Interviewer: What is the target?

Designer: A YbaB/EbfC family DNA-binding protein from Saccharopolyspora.

Interviewer: Here is its sequence: MNINLQAQLDQAMHELTAQQQRIQELEEELRNRTVTVRSKDRMVSATVDSSGGLTKLEFHDERYRSMAKAELADAIVKVTTDARTEMNTQVNKIVEPSVGDVEEMREALRDGSNWSDFLAPLLKMQQEASSWTGMGRRDG

And the starting 88-residue minibinder: SKEAEEKAEIERLVKETREAIDKAAAKFKKNIDKMTPKKQEDRLARIKLAIPGLLALQALAVFGGVDYEIIIKKLKKVLAFVDGINNE

Computed backbone of the complex, before any changes:
């Protein structure tokens, strides 16, 4: 009886350590990741970091010198927006397999006022991990 | 900056909350023979509930899309929940 509950606790603490380490590894990967998008006419490129921060604008020729201000501004906004969209896609691909549906967690936090609503996405993941462990490799 | 201060606060709260969970787990193991089976199961379930709370908030702080102030507020609630377990 006591051995079973201590084993459950030990497994939960082990999983906590492993998941915190995984989040730290994902954070390190995201910290180093950038995306560069080049405009269709190939005149300008924007580079963004994982938070969507613009870190570099690069002009590949001199055409910007003859552009109207509004035209140049629109080109910069467009290429920056495209870079941010691509970064969001890459971030979702990196995190989705490891931590589940981050958008579902955001929605639960935004709308949920009680503890159980906040935890619902993670409780589902924890249930799946327990089911895998108890899938009867050894329980037969 | 304010963002940098909030991020540092989150990192501190994550560390404190993890330490509180470690303490609760250690106390559970030390005192398990002094508890009824129902009290054992209830205490274990509450410790286990805090874990996904910490992990979700830690993950959201890394992946963004939620104001750091909201994350800080909820981390303080998770820490208070675990501190309540430790004060029993």
């Amino acid at each position: 009886m006591n051995i079973n509950l201590q084993a459950q606790l030990d497994q939960a603490m082990h999983e906590l350590t492993a998941q915190q380490q995984r989040i730290q590894e994902l954070e390190e990967e995201l910290r180093n990741r950038t995306v560069t998008v080049r405009s269709k006419d190939r005149m300008v490129s924007a580079t963004v970091d994982s938070s969507g921060g613009l870190t570099k604008l690069e002009f590949h020729d001199e055409r910007y010198r003859s552009m109207a201000k509004a035209e140049l501004a629109d080109a910069i906004v467009k290429v920056t927006t495209d870079a941010r969209t691509e970064m969001n896609t890459q971030v979702n691909k990196i995190v989705e397999p490891s931590v589940g549906d981050v958008e579902e967690m955001r929605e639960a936090l935004r709308d949920g006022s009680n503890w159980s609503d906040f935890l619902a996405p993670l409780l589902k993941m924890q249930q799946e991990a327990s089911s895998w462990t108890g899938m009867g490799r050894r329980d037969g | 900056s304010k963002e940098a201060e909030e991020k540092a606060e989150i990192e501190r709260l994550v560390k404190e909350t993890r330490e509180a969970i470690d303490k609760a787990a250690a106390k559970f193991k030390k005192n398990i023979d002094k508890m009824t089976p129902k009290k054992q199961e209830d205490r274990l379930a509450r410790i286990k509930l805090a874990i996904p709370g910490l992990l979700a908030l830690q993950a959201l702080a890394v992946f963004g899309g939620v104001d750091y102030e909201i994350i800080i507020k909820k981390l303080k609630k998770v820490l208070a929940f675990v501190d309540g377990i430790n004060n029993e």

Where does it sit?

Designer: Along the target's first helix, from Asn2 to Leu30, and against a hydrophobic stretch from Val95 to Leu109. Every structure and outcome here is computed; nothing is measured.

Interviewer: Does L49V raise, lower or preserve binding?

Designer: It is predicted to preserve it. Leu49, in binder helix 2, has no stable target contact, and valine only grazes the target's Leu119. The start remains the baseline.

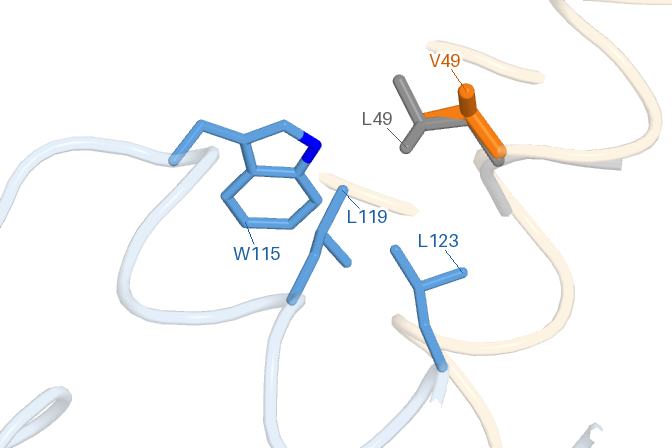
L49V near target Trp115, Leu119 and Leu123, with the old side chain gray, the new orange and target residues blue. The close-ups each come from a single predicted structure, whose polar contacts are dashed; the discussion ignores those that don't recur across predictions.

Interviewer: What is your verdict on D33M, K48M and L60Y together?

Designer: Neutral; predicted binding is flat. Tyr60 adds a hydrogen bond to the target's Met105 backbone, but Met33 loses aspartate's bond to target Asn2. Met48 rests on target Ala12, as lysine does. Gains and losses may cancel.

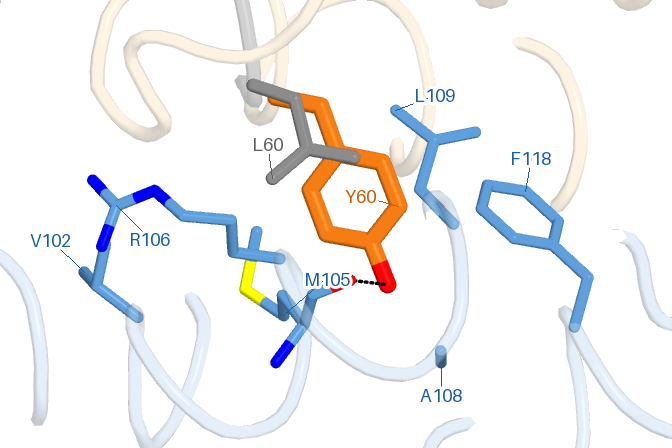
L60Y with target Met105, Arg106 and Leu109.

Interviewer: Should I expect A25L, L44I and K74R to change binding?

Designer: Expect it to stay intact. Leu25 meets the same target residues as alanine, Leu9 and Met13. Ile44 keeps target Leu9 but loses Leu5 and Gln8, while Arg74 adds target Trp115. None is carried forward.

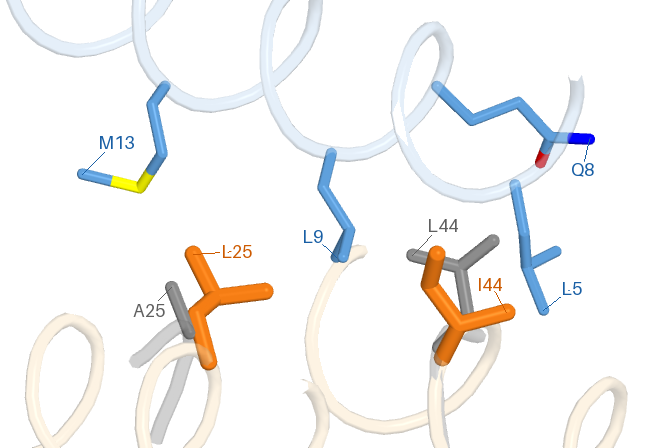
L44I and A25L with target Leu5, Gln8, Leu9 and Met13.

Interviewer: Would you tag G65W as better, worse or a tie?

Designer: Better, by prediction. Gly65, in the loop after binder helix 2, only brushes the target's Arg106 and Arg110. Tryptophan hydrogen-bonds to the target's Ser50 backbone and lies against Ser51, Gly52, Arg84, Met87 and Asn88. Its broad ring probably supplies a new anchor, outweighing the lost bond from the binder's Phe63 backbone to target Arg106. This mutant becomes the baseline.

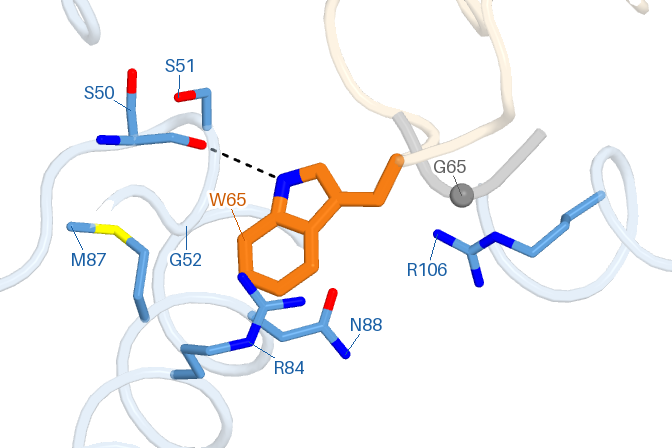
G65W with target Ser50, Ser51, Gly52, Arg84, Met87 and Asn88.

Interviewer: Do E3P, G53L and V62T make the binder less effective?

Designer: No, more effective in the model. In helix 2, Gly53 hardly reaches the target, whereas leucine nestles against its Trp115, Phe118 and Leu119. Thr62 keeps valine's contact with target Glu27 and adds Ile23; position 3 makes no lasting contact either way. Covering that hydrophobic patch is a plausible cause, but no swap is isolated. All three join the baseline.

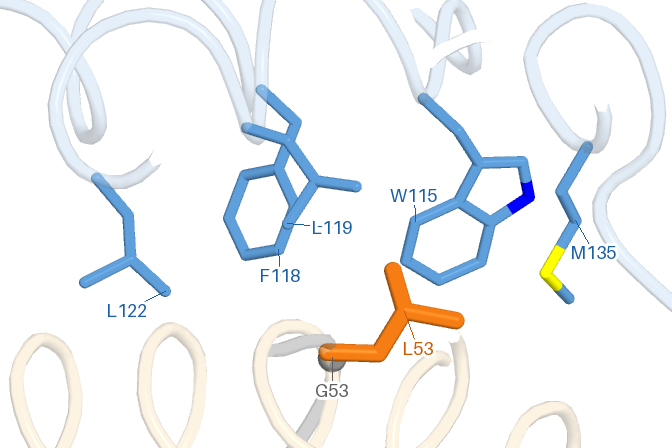
G53L with target Trp115, Phe118, Leu119 and Leu122.

Interviewer: Is R18F affinity-enhancing, affinity-reducing or affinity-neutral?

Designer: Affinity-neutral, as computed. In helix 1, phenylalanine keeps arginine's contact with target Leu16 but cannot hydrogen-bond to Thr17 and Gln20. Those bonds seem dispensable, though the baseline keeps Arg18.

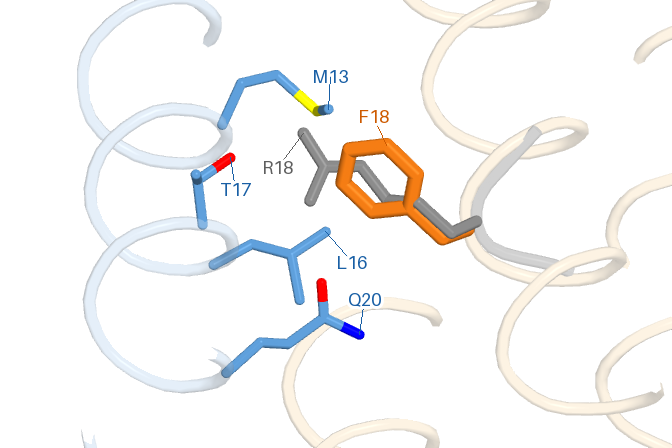
R18F with target Leu16, Thr17 and Gln20.

Interviewer: Does L49I move binding up, down or neither?

Designer: Neither, the prediction says. Leucine skims target Leu119, and isoleucine has no steady partner. As with valine, reshaping this peripheral side chain seems to matter little.

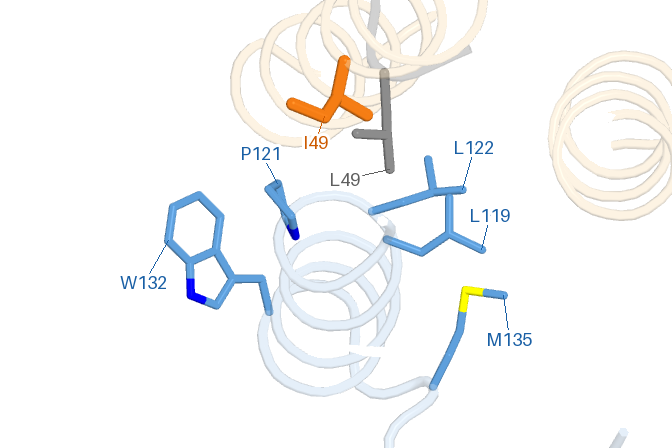
L49I with target Leu119, Pro121 and Leu122.

Interviewer: How do you judge K48Y, A56M and K74Q?

Designer: Neutral for predicted binding. Tyr48 trades lysine's hydrogen bond to target Gln8 for one to the Leu9 backbone and touches Ala12. Met56 adds target Met105, but Gln74 loses target Leu109. Contacts mostly seem to be redistributed, and the baseline stands.

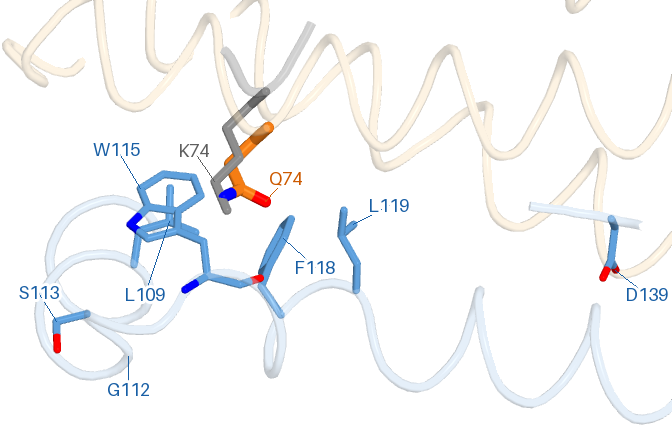
K74Q with target Leu109, Trp115 and Phe118.

Interviewer: Would K77N leave binding intact?

Designer: It is expected to. Lysine and asparagine at this helix 3 position both just graze the target's Trp115, so the positive charge apparently contributes little.

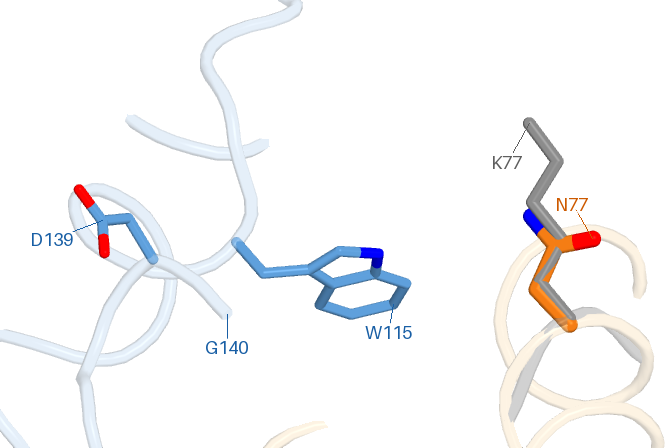
K77N with target Trp115, Asp139 and Gly140.

Interviewer: Better, worse or tie for R18E, F63R and K77E?

Designer: Far worse, as modelled. Phe63, at the end of helix 2, sits among the target's Ile23, Leu26, Leu30, Val91, Val95 and Val102. Arginine keeps only Val91 and Val95 of these, turning toward Asn92 and Met125. Glu18 loses arginine's hydrogen bonds, while Glu77 gains one to target Trp115. A charge in that oily pocket is my main suspect, though the swaps come together. The mutant is dropped.

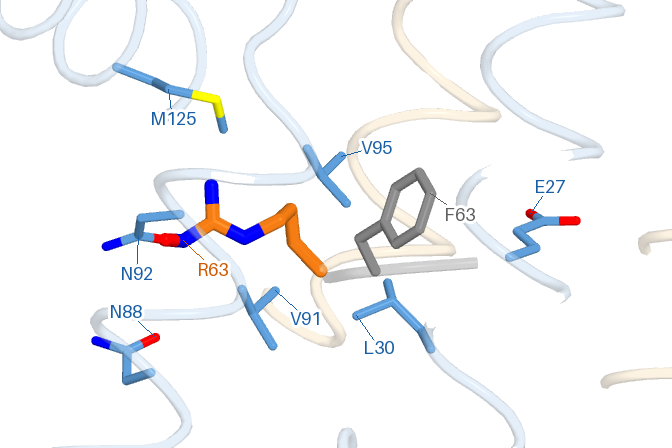
F63R with target Leu30, Val91, Asn92, Val95 and Met125.

Interviewer: Is the binder less effective with F81S?

Designer: No; it is predicted to be equally effective. Neither side chain at this helix 3 position keeps in touch with the target, which probably explains the tie.

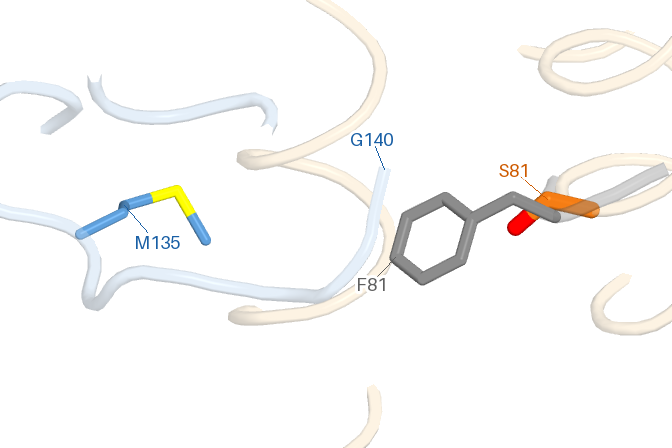
F81S with target Met135 and Gly140.

Interviewer: How would you categorise L53F, F63Y and K77R?

Designer: As affinity-reducing in the prediction. Phe53 loses leucine's contact with target Trp115. Tyr63 stays in the pocket but loses target Glu27 and Val91, and Arg77 has no stable contact. The bulkier ring at 53 may fit poorly, or the hydroxyl at 63 may be costly to bury; this mutant cannot separate them. The baseline stays.

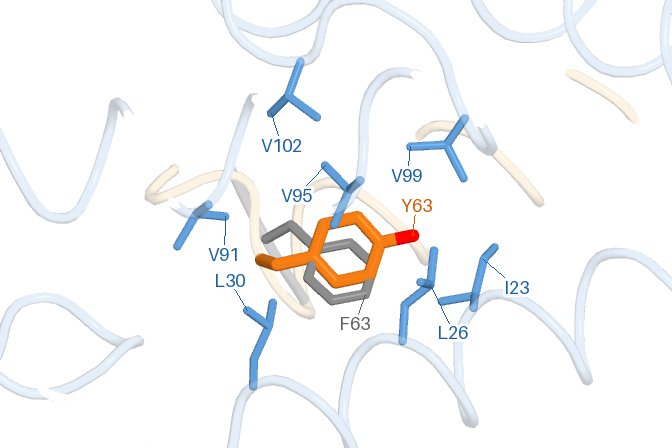
F63Y with target Ile23, Leu26, Leu30, Val91 and Val95.

Interviewer: Do I32D, L57V and G64Y raise, lower or preserve binding?

Designer: They lower predicted binding. Asp32 replaces isoleucine's packing on target Asn2 and Gln6 with a hydrogen bond to Gln6. The shorter Val57 no longer reaches target Phe118. Tyr64 bonds to target Asn92, giving up glycine's backbone bond to Arg106, and the binder's neighbouring Trp65 loses target Met87 and Asn88. The loop may need glycine's flexibility, but any of the three could be responsible. None is kept.

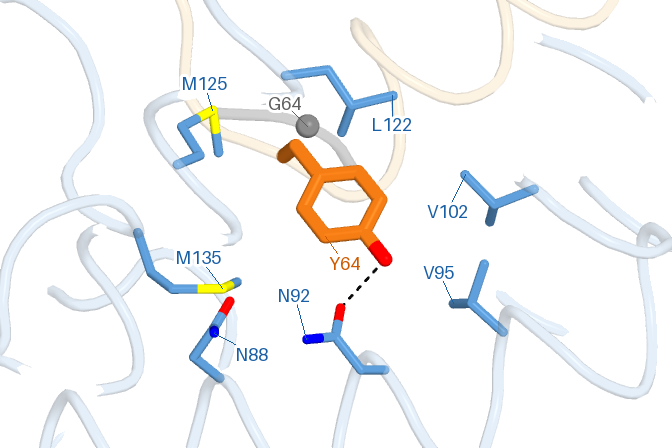
G64Y with target Asn88, Asn92 and Val95.

Interviewer: What verdict does K29A get?

Designer: Neutral; computed binding holds level. Lys29, in helix 1, leans on target Leu9 and forms a salt bridge with Asp10. Alanine loses both and only brushes Gln6. Perhaps water competes for that charge pair, leaving it worth little.

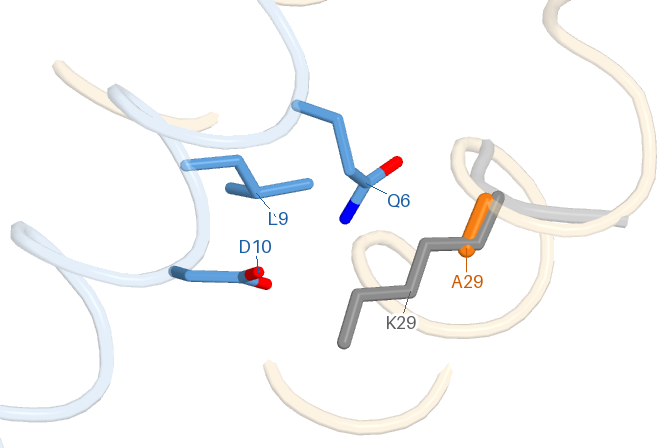
K29A with target Gln6, Leu9 and Asp10.

Interviewer: Should I expect a change from I51M, W65G and K77A?

Designer: Yes, a predicted change for the worse. Met51 keeps isoleucine's contacts with target Ala12 and Leu16 and adds Met13, and Ala77, like lysine, scarcely meets target Trp115. Gly65 gives up all of tryptophan's contacts, which looks the likeliest cause. The baseline is unchanged.

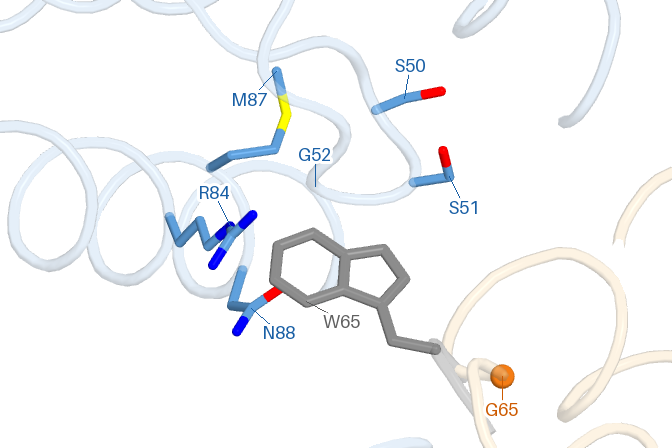
W65G with target Ser50, Ser51, Gly52, Arg84, Met87 and Asn88.

Interviewer: And your tag for W65G alone?

Designer: Worse, by prediction. The hydrogen bond to the target's Ser50 backbone goes, along with the surrounding packing, and a new salt bridge from binder Asp67 to target Arg110 does not make up for it. Removing tryptophan is enough to hurt, mirroring the gain from adding it, so it stays.

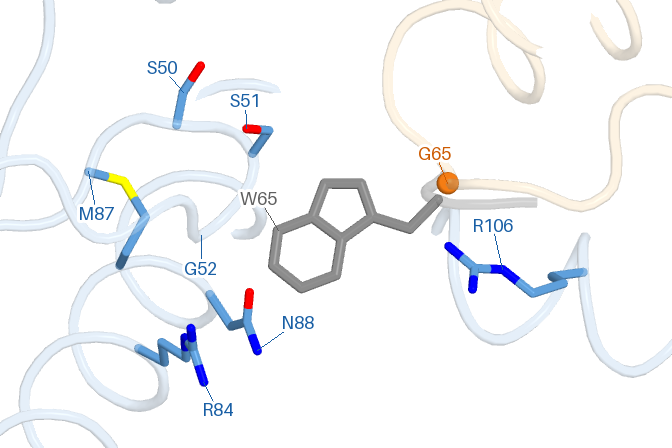
W65G with target Ser50, Arg84, Met87, Asn88 and Arg106.

Interviewer: Which design is best overall?

Designer: The one carrying E3P, G53L, V62T and G65W. It is predicted to bind far better than the start, with a confidently modelled interface. Its sequence is: SKPAEEKAEIERLVKETREAIDKAAAKFKKNIDKMTPKKQEDRLARIKLAIPLLLALQALATFGWVDYEIIIKKLKKVLAFVDGINNE

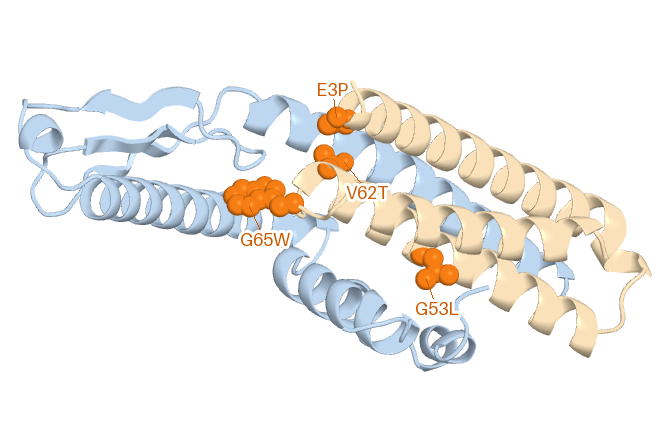
The whole final complex, with the target pale blue, the binder pale orange and side chains that differ from the start as orange spheres.

Interviewer: What does this target want from a binder?

Designer: The predictions favor tryptophan at binder position 65, reaching the target's Ser50 loop and Arg84, Met87 and Asn88; that is the best-isolated effect. On evidence from combined swaps, they also favor phenylalanine at 63 in the hydrophobic pocket, leucines at 53 and 57 against target Phe118 and its neighbours, and glycine at 64. Nonpolar binder residues such as Phe28, Ile32, Leu44, Ile51 and Leu55 line the target's first helix, while Leu60 covers its Met105 and Leu109.

Binder positions 49, 77 and 81 tolerate the single swaps tried, and the polar bonds from Arg18 and Lys29 each look optional. The predictions argue against removing Trp65 and, more tentatively, against charge or a hydroxyl at 63, an aromatic ring at 53 or 64, a shorter side chain at 57, or an acid at 32.